Target, a HicA-like toxin from bacteria: MADRPRHPHKEIEAVVADAERKGWRWRKMGHWGRLFCPHAGRDGCQIGVNGTPKNPEDHARQVMRAIARCPHGMEDGS
Starting design, a nanobody: QVQLVESGGGLVQAGGSLRLSCAASGFTLRNYSMYWYRQAPGKEREWVAAILSSGRLTEYADSVKGRFTISRDNAKNTVYLQMNSLKPEDTAVYYCYVYVDSHYWGQGTQVTVSA

In silico complex, binder last:
């Protein structure tokens, strides 16, 4: 449960940790992992997080953008 | 208790600039990612900008990239949105947002851009 590996890139690690604080769930998939949005259900958002992205800061920005745009993570089901 | 208070909105002509402020209390903003959203009448709320908890990474919606800048002042516990080259389609109520132990929104500040 609390065994998520720290991402090797600090900015990606920070984005993932922020998502988890907001209720996103991390799961080990492939060589690193994926984030699943806080809403239960088959239509929840997923975001792949690469372990060794070609451009780590761009990847961090992509994950930030996907989290911020998720329609389910704010007030949608409440 | 967590509170966010936006200010700095107003009426401006197209091409003008405004700086919005979001004063935070009840938490230390440097430990959290902060976001700006906006909502125009009859439209769904949309994300505008985000600043990561570290303060080093920022990201923007495509519609505002290059025109808007999010920043923060940790000493004042305040986040800013500098809006340049404003367009009528930027007209909306702007909200700041944070997740601490729940979702927190400010009351919003109105931005109106006239043609």
């Amino acid at each position: 449960m609390a065994d998520r590996p720290r991402h090797p890139h600090k900015e990606i690690e920070a984005v993932v940790a922020d998502a988890e604080r907001k209720g996103w769930r991390w799961r080990k998939m492939g060589h690193w992992g994926r984030l699943f949005c806080p809403h239960a259900g088959r239509d929840g958002c997923q975001i792949g997080v690469n372990g060794t992205p070609k451009n780590p800061e761009d990847h961090a920005r992509q994950v930030m953008r996907a989290i911020a745009r998720c329609p389910h993570g704010m007030e949608d089901g409440s | 208790q967590v509170q966010l208070v936006e200010s700095g909105g107003g009426l401006v002509q197209a091409g003008g600039s405004l700086r919005l402020s979001c004063a935070a209390s009840g938490f230390t903003l440097r430990n959290y990612s902060m976001y700006w959203y906006r909502q125009a009448p009859g439209k769904e709320r949309e994300w505008v900008a985000a600043i990561l908890s570290s303060g080093r990474l920022t990201e923007y919606a495509d519609s505002v990239k290059g025109r808007f800048t999010i920043s923060r002042d940790n000493a004042k516990n305040t986040v800013y949105l500098q809006m340049n080259s404003l367009k009528p389609e930027d007209t909306a109520v702007y909200y700041c947002y944070v997740y601490v132990d729940s979702h927190y929104w400010g009351q919003g500040t109105q931005v109106t851009v006239s043609a």

Residues are numbered sequentially along each chain. HicA toxins are typically small RNA-cutting enzymes restrained by HicB antitoxins. The structures and the effects on binding reported here were all computed by a model; none was measured.

The modelled site combines helical surface with a loop, Gly73 to Ser78. The helices present acidic residues (Glu11, Asp18, Glu57), basic ones (Lys10, Arg21, Lys22, Arg61, Arg65, Arg69) and small or greasy ones (Ala14, Val15, Met64, Ala68). Met74 is the greasy point of the loop. In the starting design, the first baseline, CDR1 and CDR2 lay mainly over the helices. In CDR3, Tyr99 met Arg21 and Lys22, while Tyr97 and His103 met Met74. Framework residues Tyr37, Trp47 and Trp105 added aromatic surface.

## Variant 1: glutamine in place of Tyr99

Tyr99, in the binder's CDR3, rested against the target's Arg21 and Lys22. The variant underperformed the baseline in silico, so Tyr99 was kept. Gln99 still touched both residues and hydrogen-bonded to the backbone of Arg21, and the binder's Tyr97 also reached Lys22. The likely cost was the aromatic ring, whose broad face suits positively charged side chains.

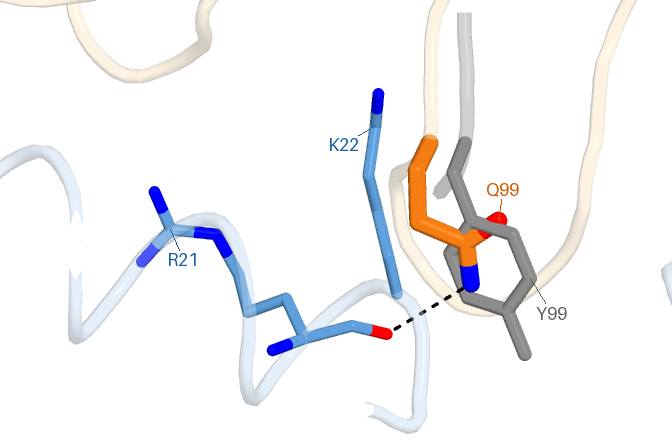
Glutamine in place of the binder's Tyr99, shown with target residues Arg21 and Lys22; the old side chain is gray, the new one orange and the target's residues blue. Each close-up shows one of several predicted models, with close polar atoms joined by dashes; the text goes by what most predictions agree on, which may be fewer bonds.

## Variant 2: arginine in place of Glu59 and glutamate in place of Tyr99

Glu59, in CDR2, lay against the target's Arg61 and Arg65 and formed a salt bridge with Arg65. Tyr99 again covered Arg21 and Lys22. With both substitutions, computed binding went down by a large margin, and the baseline stood. The model could not place either new residue reliably, so no new contacts can be described. Arg59 would bring positive charge toward two target arginines, a plausible source of repulsion, but the pair was not separated.

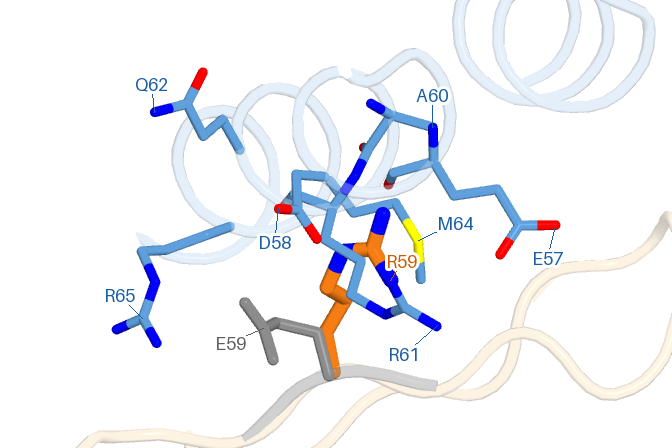
Arginine in place of the binder's Glu59, laid onto the starting design's pose, with target residues including Glu57, Arg61, Met64 and Arg65.

## Variant 3: leucine in place of Tyr99

This substitution put a greasy, non-aromatic side chain where Tyr99 met Arg21 and Lys22. It ranked worse than the baseline and was not carried forward. Leu99 touched the same two target residues, and the binder's Tyr35 gained contact with Lys22. As with glutamine, the lost aromatic ring is the likely reason: leucine offers neither its flat face nor its polar hydroxyl.

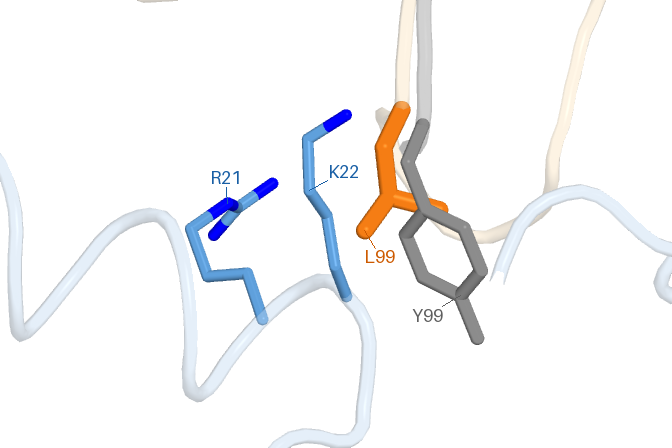
Leucine in place of the binder's Tyr99, shown with target residues Arg21 and Lys22.

## Variant 4: asparagine in place of His103

His103, in CDR3, sat against Met74 in the target's loop. The variant was a better predicted binder than the baseline and replaced it, so Asn103 was carried forward. The Asn103 side chain hydrogen-bonded to the backbone of Gly73 and Glu75 while touching Met74 and Glu75, and its own backbone paired with that of Gly77. Nearby, Tyr97 reached Lys22 and Trp105 hydrogen-bonded to the backbone of Met74, although Tyr35 lost its hydrogen bond to Lys22. A compact amide probably suits the exposed polar backbone of this loop.

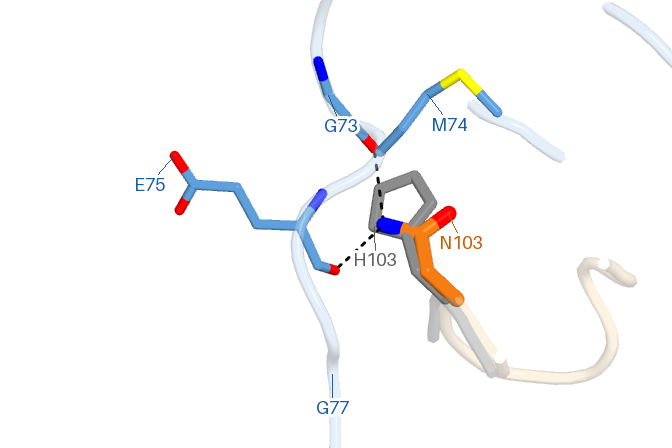
Asparagine in place of the binder's His103, shown with target residues Gly73, Met74, Glu75 and Gly77.

## Variant 5: methionine in place of Leu57

In the new baseline, Leu57 of CDR2 touched the target's Glu11, Glu57 and Met64. Methionine here was disfavored by the calculation, and Leu57 stayed. Met57 kept those contacts and added Ala60 and Arg61. Tyr35 regained its hydrogen bond to Lys22, Glu59 touched Met64 and Arg65, and Tyr97 lost Lys22. The longer reach brought no predicted benefit, and the contacts do not explain why.

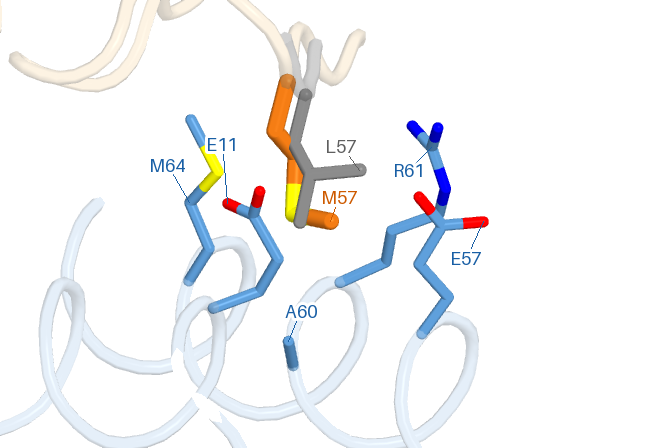
Methionine in place of the binder's Leu57, shown with target residues Glu11, Glu57, Ala60, Arg61 and Met64.

## Variant 6: threonine in place of Ser33 and arginine in place of Ser102

Ser33, in CDR1, hydrogen-bonded to the target's Asp18, while Ser102, in CDR3, came only marginally near Gly77. Together the two substitutions outperformed the baseline in silico, and both were carried forward. Thr33 kept the hydrogen bond to Asp18, and Arg102 had no lasting contact with the target in this model. The contacts therefore do not account for the gain, nor can it be assigned to either residue.

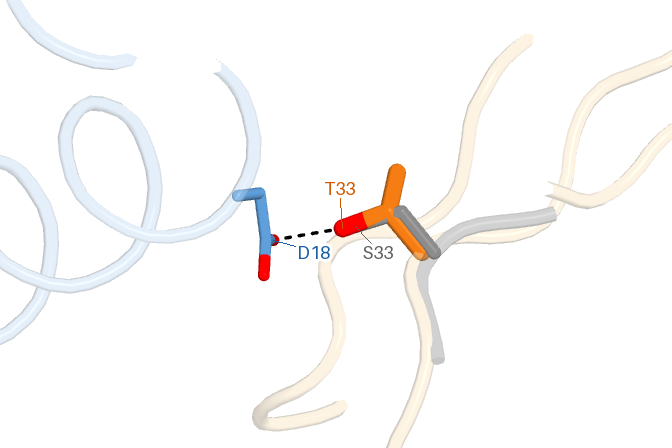
Threonine in place of the binder's Ser33, shown with target residue Asp18.

## Variant 7: tyrosine in place of Ser53

Ser53, in CDR2, hydrogen-bonded to Asp18 of the target. Replacing it with tyrosine left computed binding about level with the baseline, which was retained. Tyr53 lay against Ala14 and Asp18 instead. Asn31 gained a backbone hydrogen bond to Arg21, and Arg102 touched Gly77 and Ser78. In exchange, Ser54 and Arg56 lost Glu11, and Tyr60 lost its backbone hydrogen bond to Arg65. The added aromatic surface was probably offset by these polar losses.

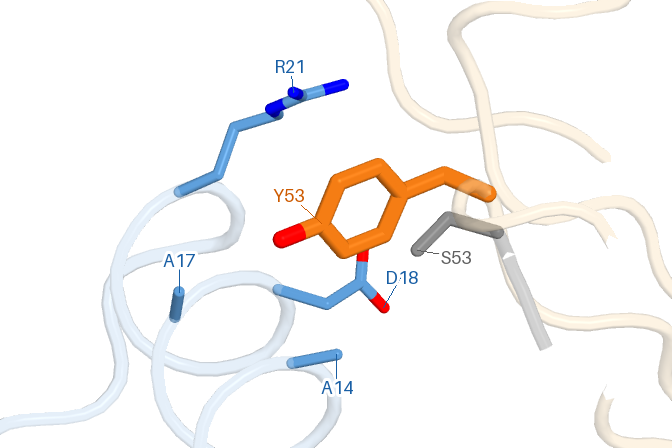
Tyrosine in place of the binder's Ser53, shown with target residues Ala14, Ala17, Asp18 and Arg21.

## Variant 8: valine in place of Ala50

Ala50, at the start of CDR2, scarcely reached the target's Met64. With valine there, the variant ranked better than the baseline and took its place, so Val50 was carried forward. Val50 made firm contact with Met64. Arg102 now touched Gly77, while Arg56 came near Lys10, a pairing of like charges. The likely gain was extra greasy surface against methionine.

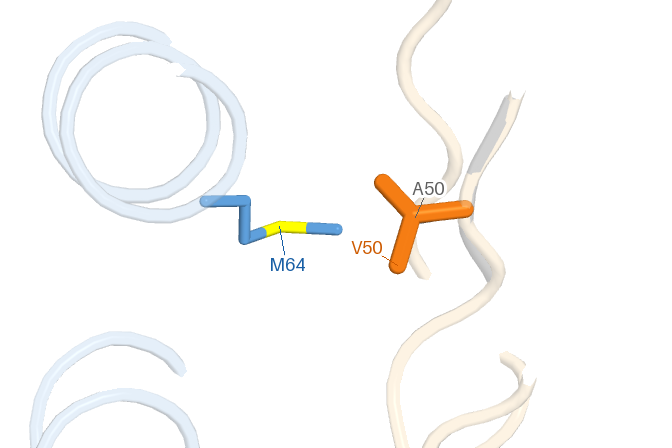
Valine in place of the binder's Ala50, shown with target residue Met64.

## Variant 9: valine in place of Tyr97

Tyr97, in CDR3, covered Met74 of the target's loop. Valine proved a poorer predicted binder at this position, and Tyr97 remained in the baseline. Val97 still touched Met74, but Trp105 lost contact with Asp76, and Arg56 no longer sat close to Lys10. A smaller side chain without an aromatic ring probably covers the methionine less well.

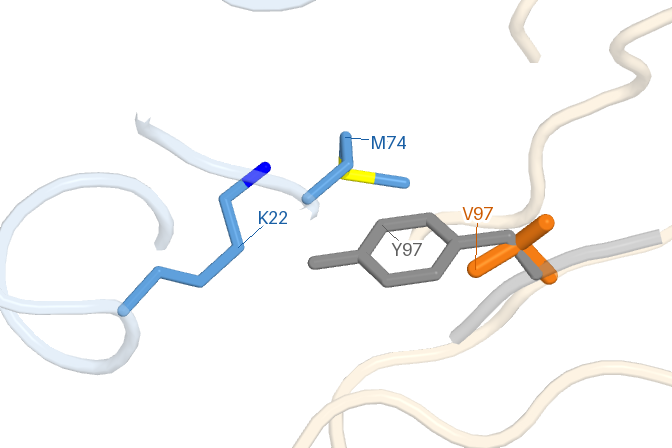
Valine in place of the binder's Tyr97, shown with target residues Lys22 and Met74.

## Variant 10: asparagine in place of Ser54

The CDR2 residue Ser54 hydrogen-bonded to the target's Glu11. The calculation favored neither the variant nor the baseline, and Ser54 was kept. Asn54 formed a hydrogen bond to the same glutamate, so one small polar group probably did the work of the other.

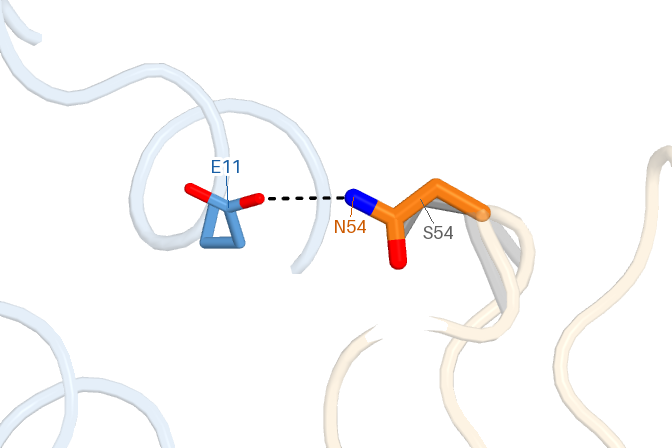
Asparagine in place of the binder's Ser54, shown with target residue Glu11.

## Variant 11: asparagine in place of Val50 and threonine in place of Arg56

Val50 touched Met64. Arg56, also in CDR2, formed salt bridges with the target's Glu11 and Glu57 but lay near the like-charged Lys10. The double variant ranked worse, leaving the baseline unchanged. Asn50 made only marginal contact with Met64 and Ala68, and Thr56 had no lasting contact. Leu57 gained Arg61, while Ser54 lost its hydrogen bond to Glu11. Polar asparagine is a poor match for methionine, but the lost salt bridges may also have contributed.

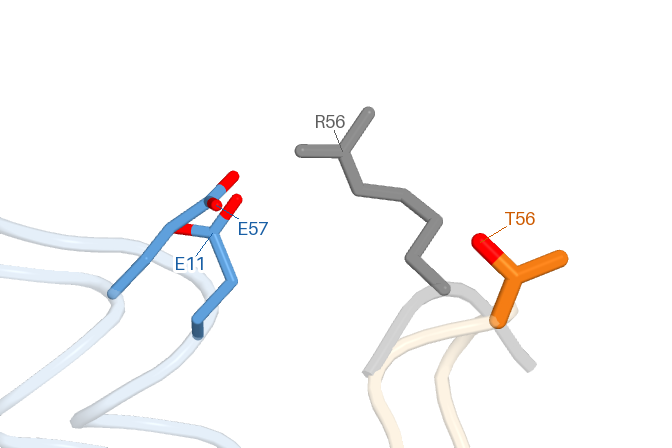
Threonine in place of the binder's Arg56, shown with target residues Glu11 and Glu57.

## Variant 12: serine in place of Asp101

Asp101, in CDR3, had no lasting contact with the target. Computed binding hardly moved with serine, and the baseline kept Asp101. Ser101 was equally detached; the only noted shift was Arg56 moving away from Lys10. A position this remote probably has little direct influence on the interface.

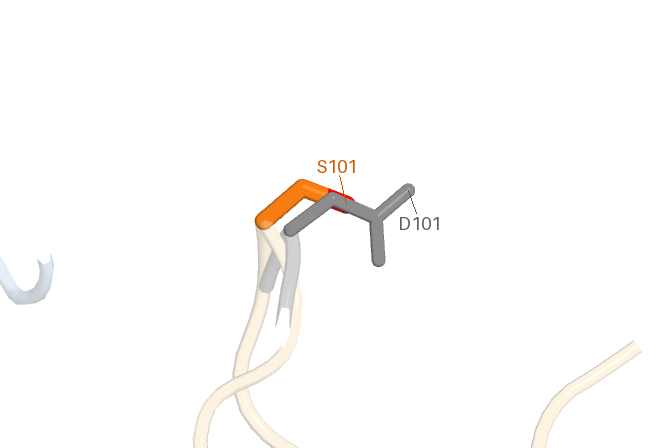
Serine in place of the binder's Asp101, with no target residue close enough to be drawn.

## Variant 13: arginine in place of Tyr35

Tyr35, in CDR1, hydrogen-bonded to the target's Lys22 and lay against Ala68. The arginine variant underperformed in silico, so the baseline retained Tyr35. Arg35 still touched Ala68 but lost the bond to Lys22, and Ser54 and Arg56 lost their contacts with Glu11. Bringing positive charge toward Lys22 is the likely problem.

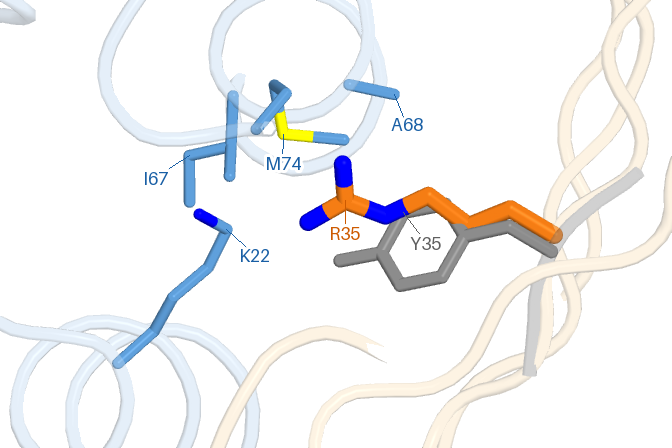
Arginine in place of the binder's Tyr35, shown with target residues Lys22, Ile67, Ala68 and Met74.

## Variant 14: glutamine in place of Arg56 and asparagine in place of Tyr99

Arg56 bridged Glu11 and Glu57 near Lys10, and Tyr99 covered Arg21 and Lys22. Changed together, they gave a predicted binder about equal to the baseline, which stayed as it was. Gln56 made no lasting contact, whereas Asn99 still touched Arg21 and Lys22. Tyr35 gained a hydrogen bond to Asp18 and Leu57 touched Arg61, but Thr33, Ser53 and Ser54 lost hydrogen bonds to the target's acidic residues. Gains and losses may have balanced; the contacts do not show which substitution did what.

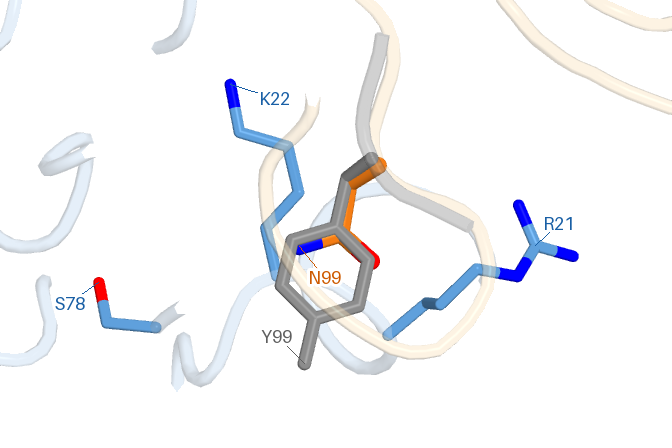
Asparagine in place of the binder's Tyr99, shown with target residues Arg21, Lys22 and Ser78.

## Variant 15: serine in place of Arg56

This variant changed Arg56 alone, removing its salt bridges with Glu11 and Glu57. The calculation again showed no clear difference, and Arg56 was kept. Ser56 only grazed Glu11, and Ser54 lost its hydrogen bond to that residue. Relief from the nearby Lys10 may have offset the lost attraction.

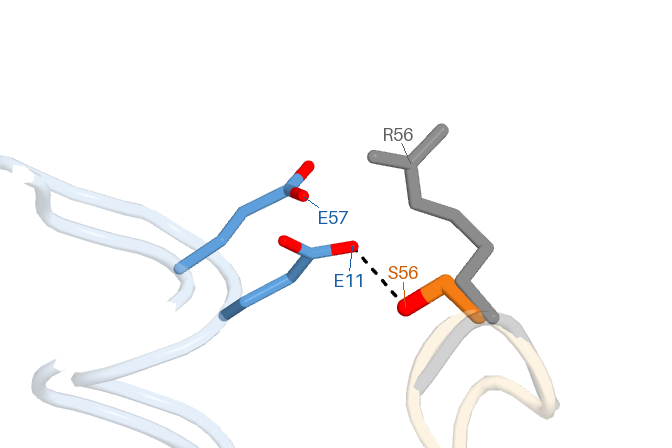
Serine in place of the binder's Arg56, shown with target residues Glu11 and Glu57.

## Variant 16: tyrosine in place of Leu57

Leu57 touched the target's Glu11, Glu57 and Met64. Tyrosine was strongly disfavored by the calculation, and Leu57 stayed. Tyr57 retained those contacts and added Ala60, but Leu52 lost Ala14 and Arg56 lost Glu11. The bulkier ring probably disturbed its CDR2 neighbors.

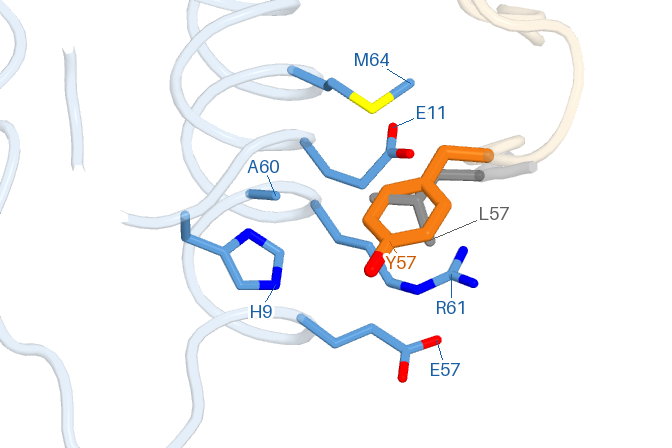
Tyrosine in place of the binder's Leu57, shown with target residues including Glu11, Glu57, Ala60, Arg61 and Met64.

## Final design

The best design overall was the baseline set by valine at position 50. It also carried Thr33, Arg102 and Asn103, and it far outperformed the starting design in silico.

Final design: QVQLVESGGGLVQAGGSLRLSCAASGFTLRNYTMYWYRQAPGKEREWVAVILSSGRLTEYADSVKGRFTISRDNAKNTVYLQMNSLKPEDTAVYYCYVYVDRNYWGQGTQVTVSA

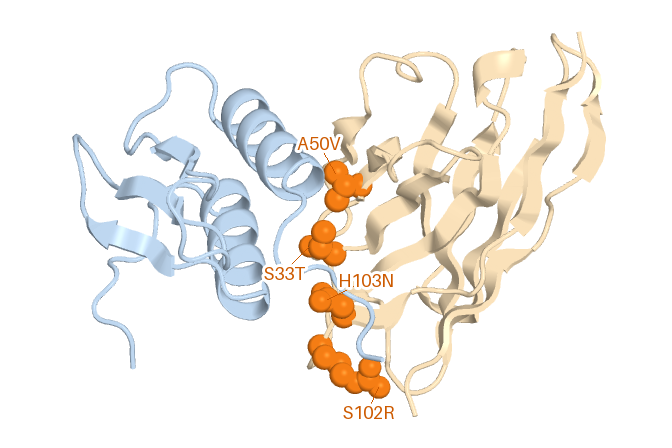
The whole final complex, with the target in pale blue, the binder in pale orange and the side chains that differ from the start as orange spheres.

## What this target wants from a binder

The predictions favor a small polar side chain at position 103, where asparagine can hydrogen-bond to the backbone of the Gly73 to Ser78 loop. Beside it, position 97 calls for a large aromatic side chain over Met74.

Position 50 favors a compact greasy residue against Met64; asparagine looked unsuitable, though it was tried only alongside a change at Arg56. Leucine was the best choice tested at position 57, where longer methionine and bulkier tyrosine both ranked worse.

Around Arg21 and Lys22, tyrosine is favored at position 99 over glutamine or leucine, although asparagine was tolerated when Arg56 changed too. Tyrosine also suits position 35, where arginine should be avoided. Glu59 matches Arg65 in charge, but its reversal was tested only together with a change at Tyr99.

Small polar residues at 33, 53 and 54 suit Asp18 and Glu11, with some freedom at 53 and 54. Arg56 appears replaceable despite its salt bridges, and Asp101 has little predicted influence. The benefit seen with Thr33 and Arg102 belongs to the pair until each is tested alone.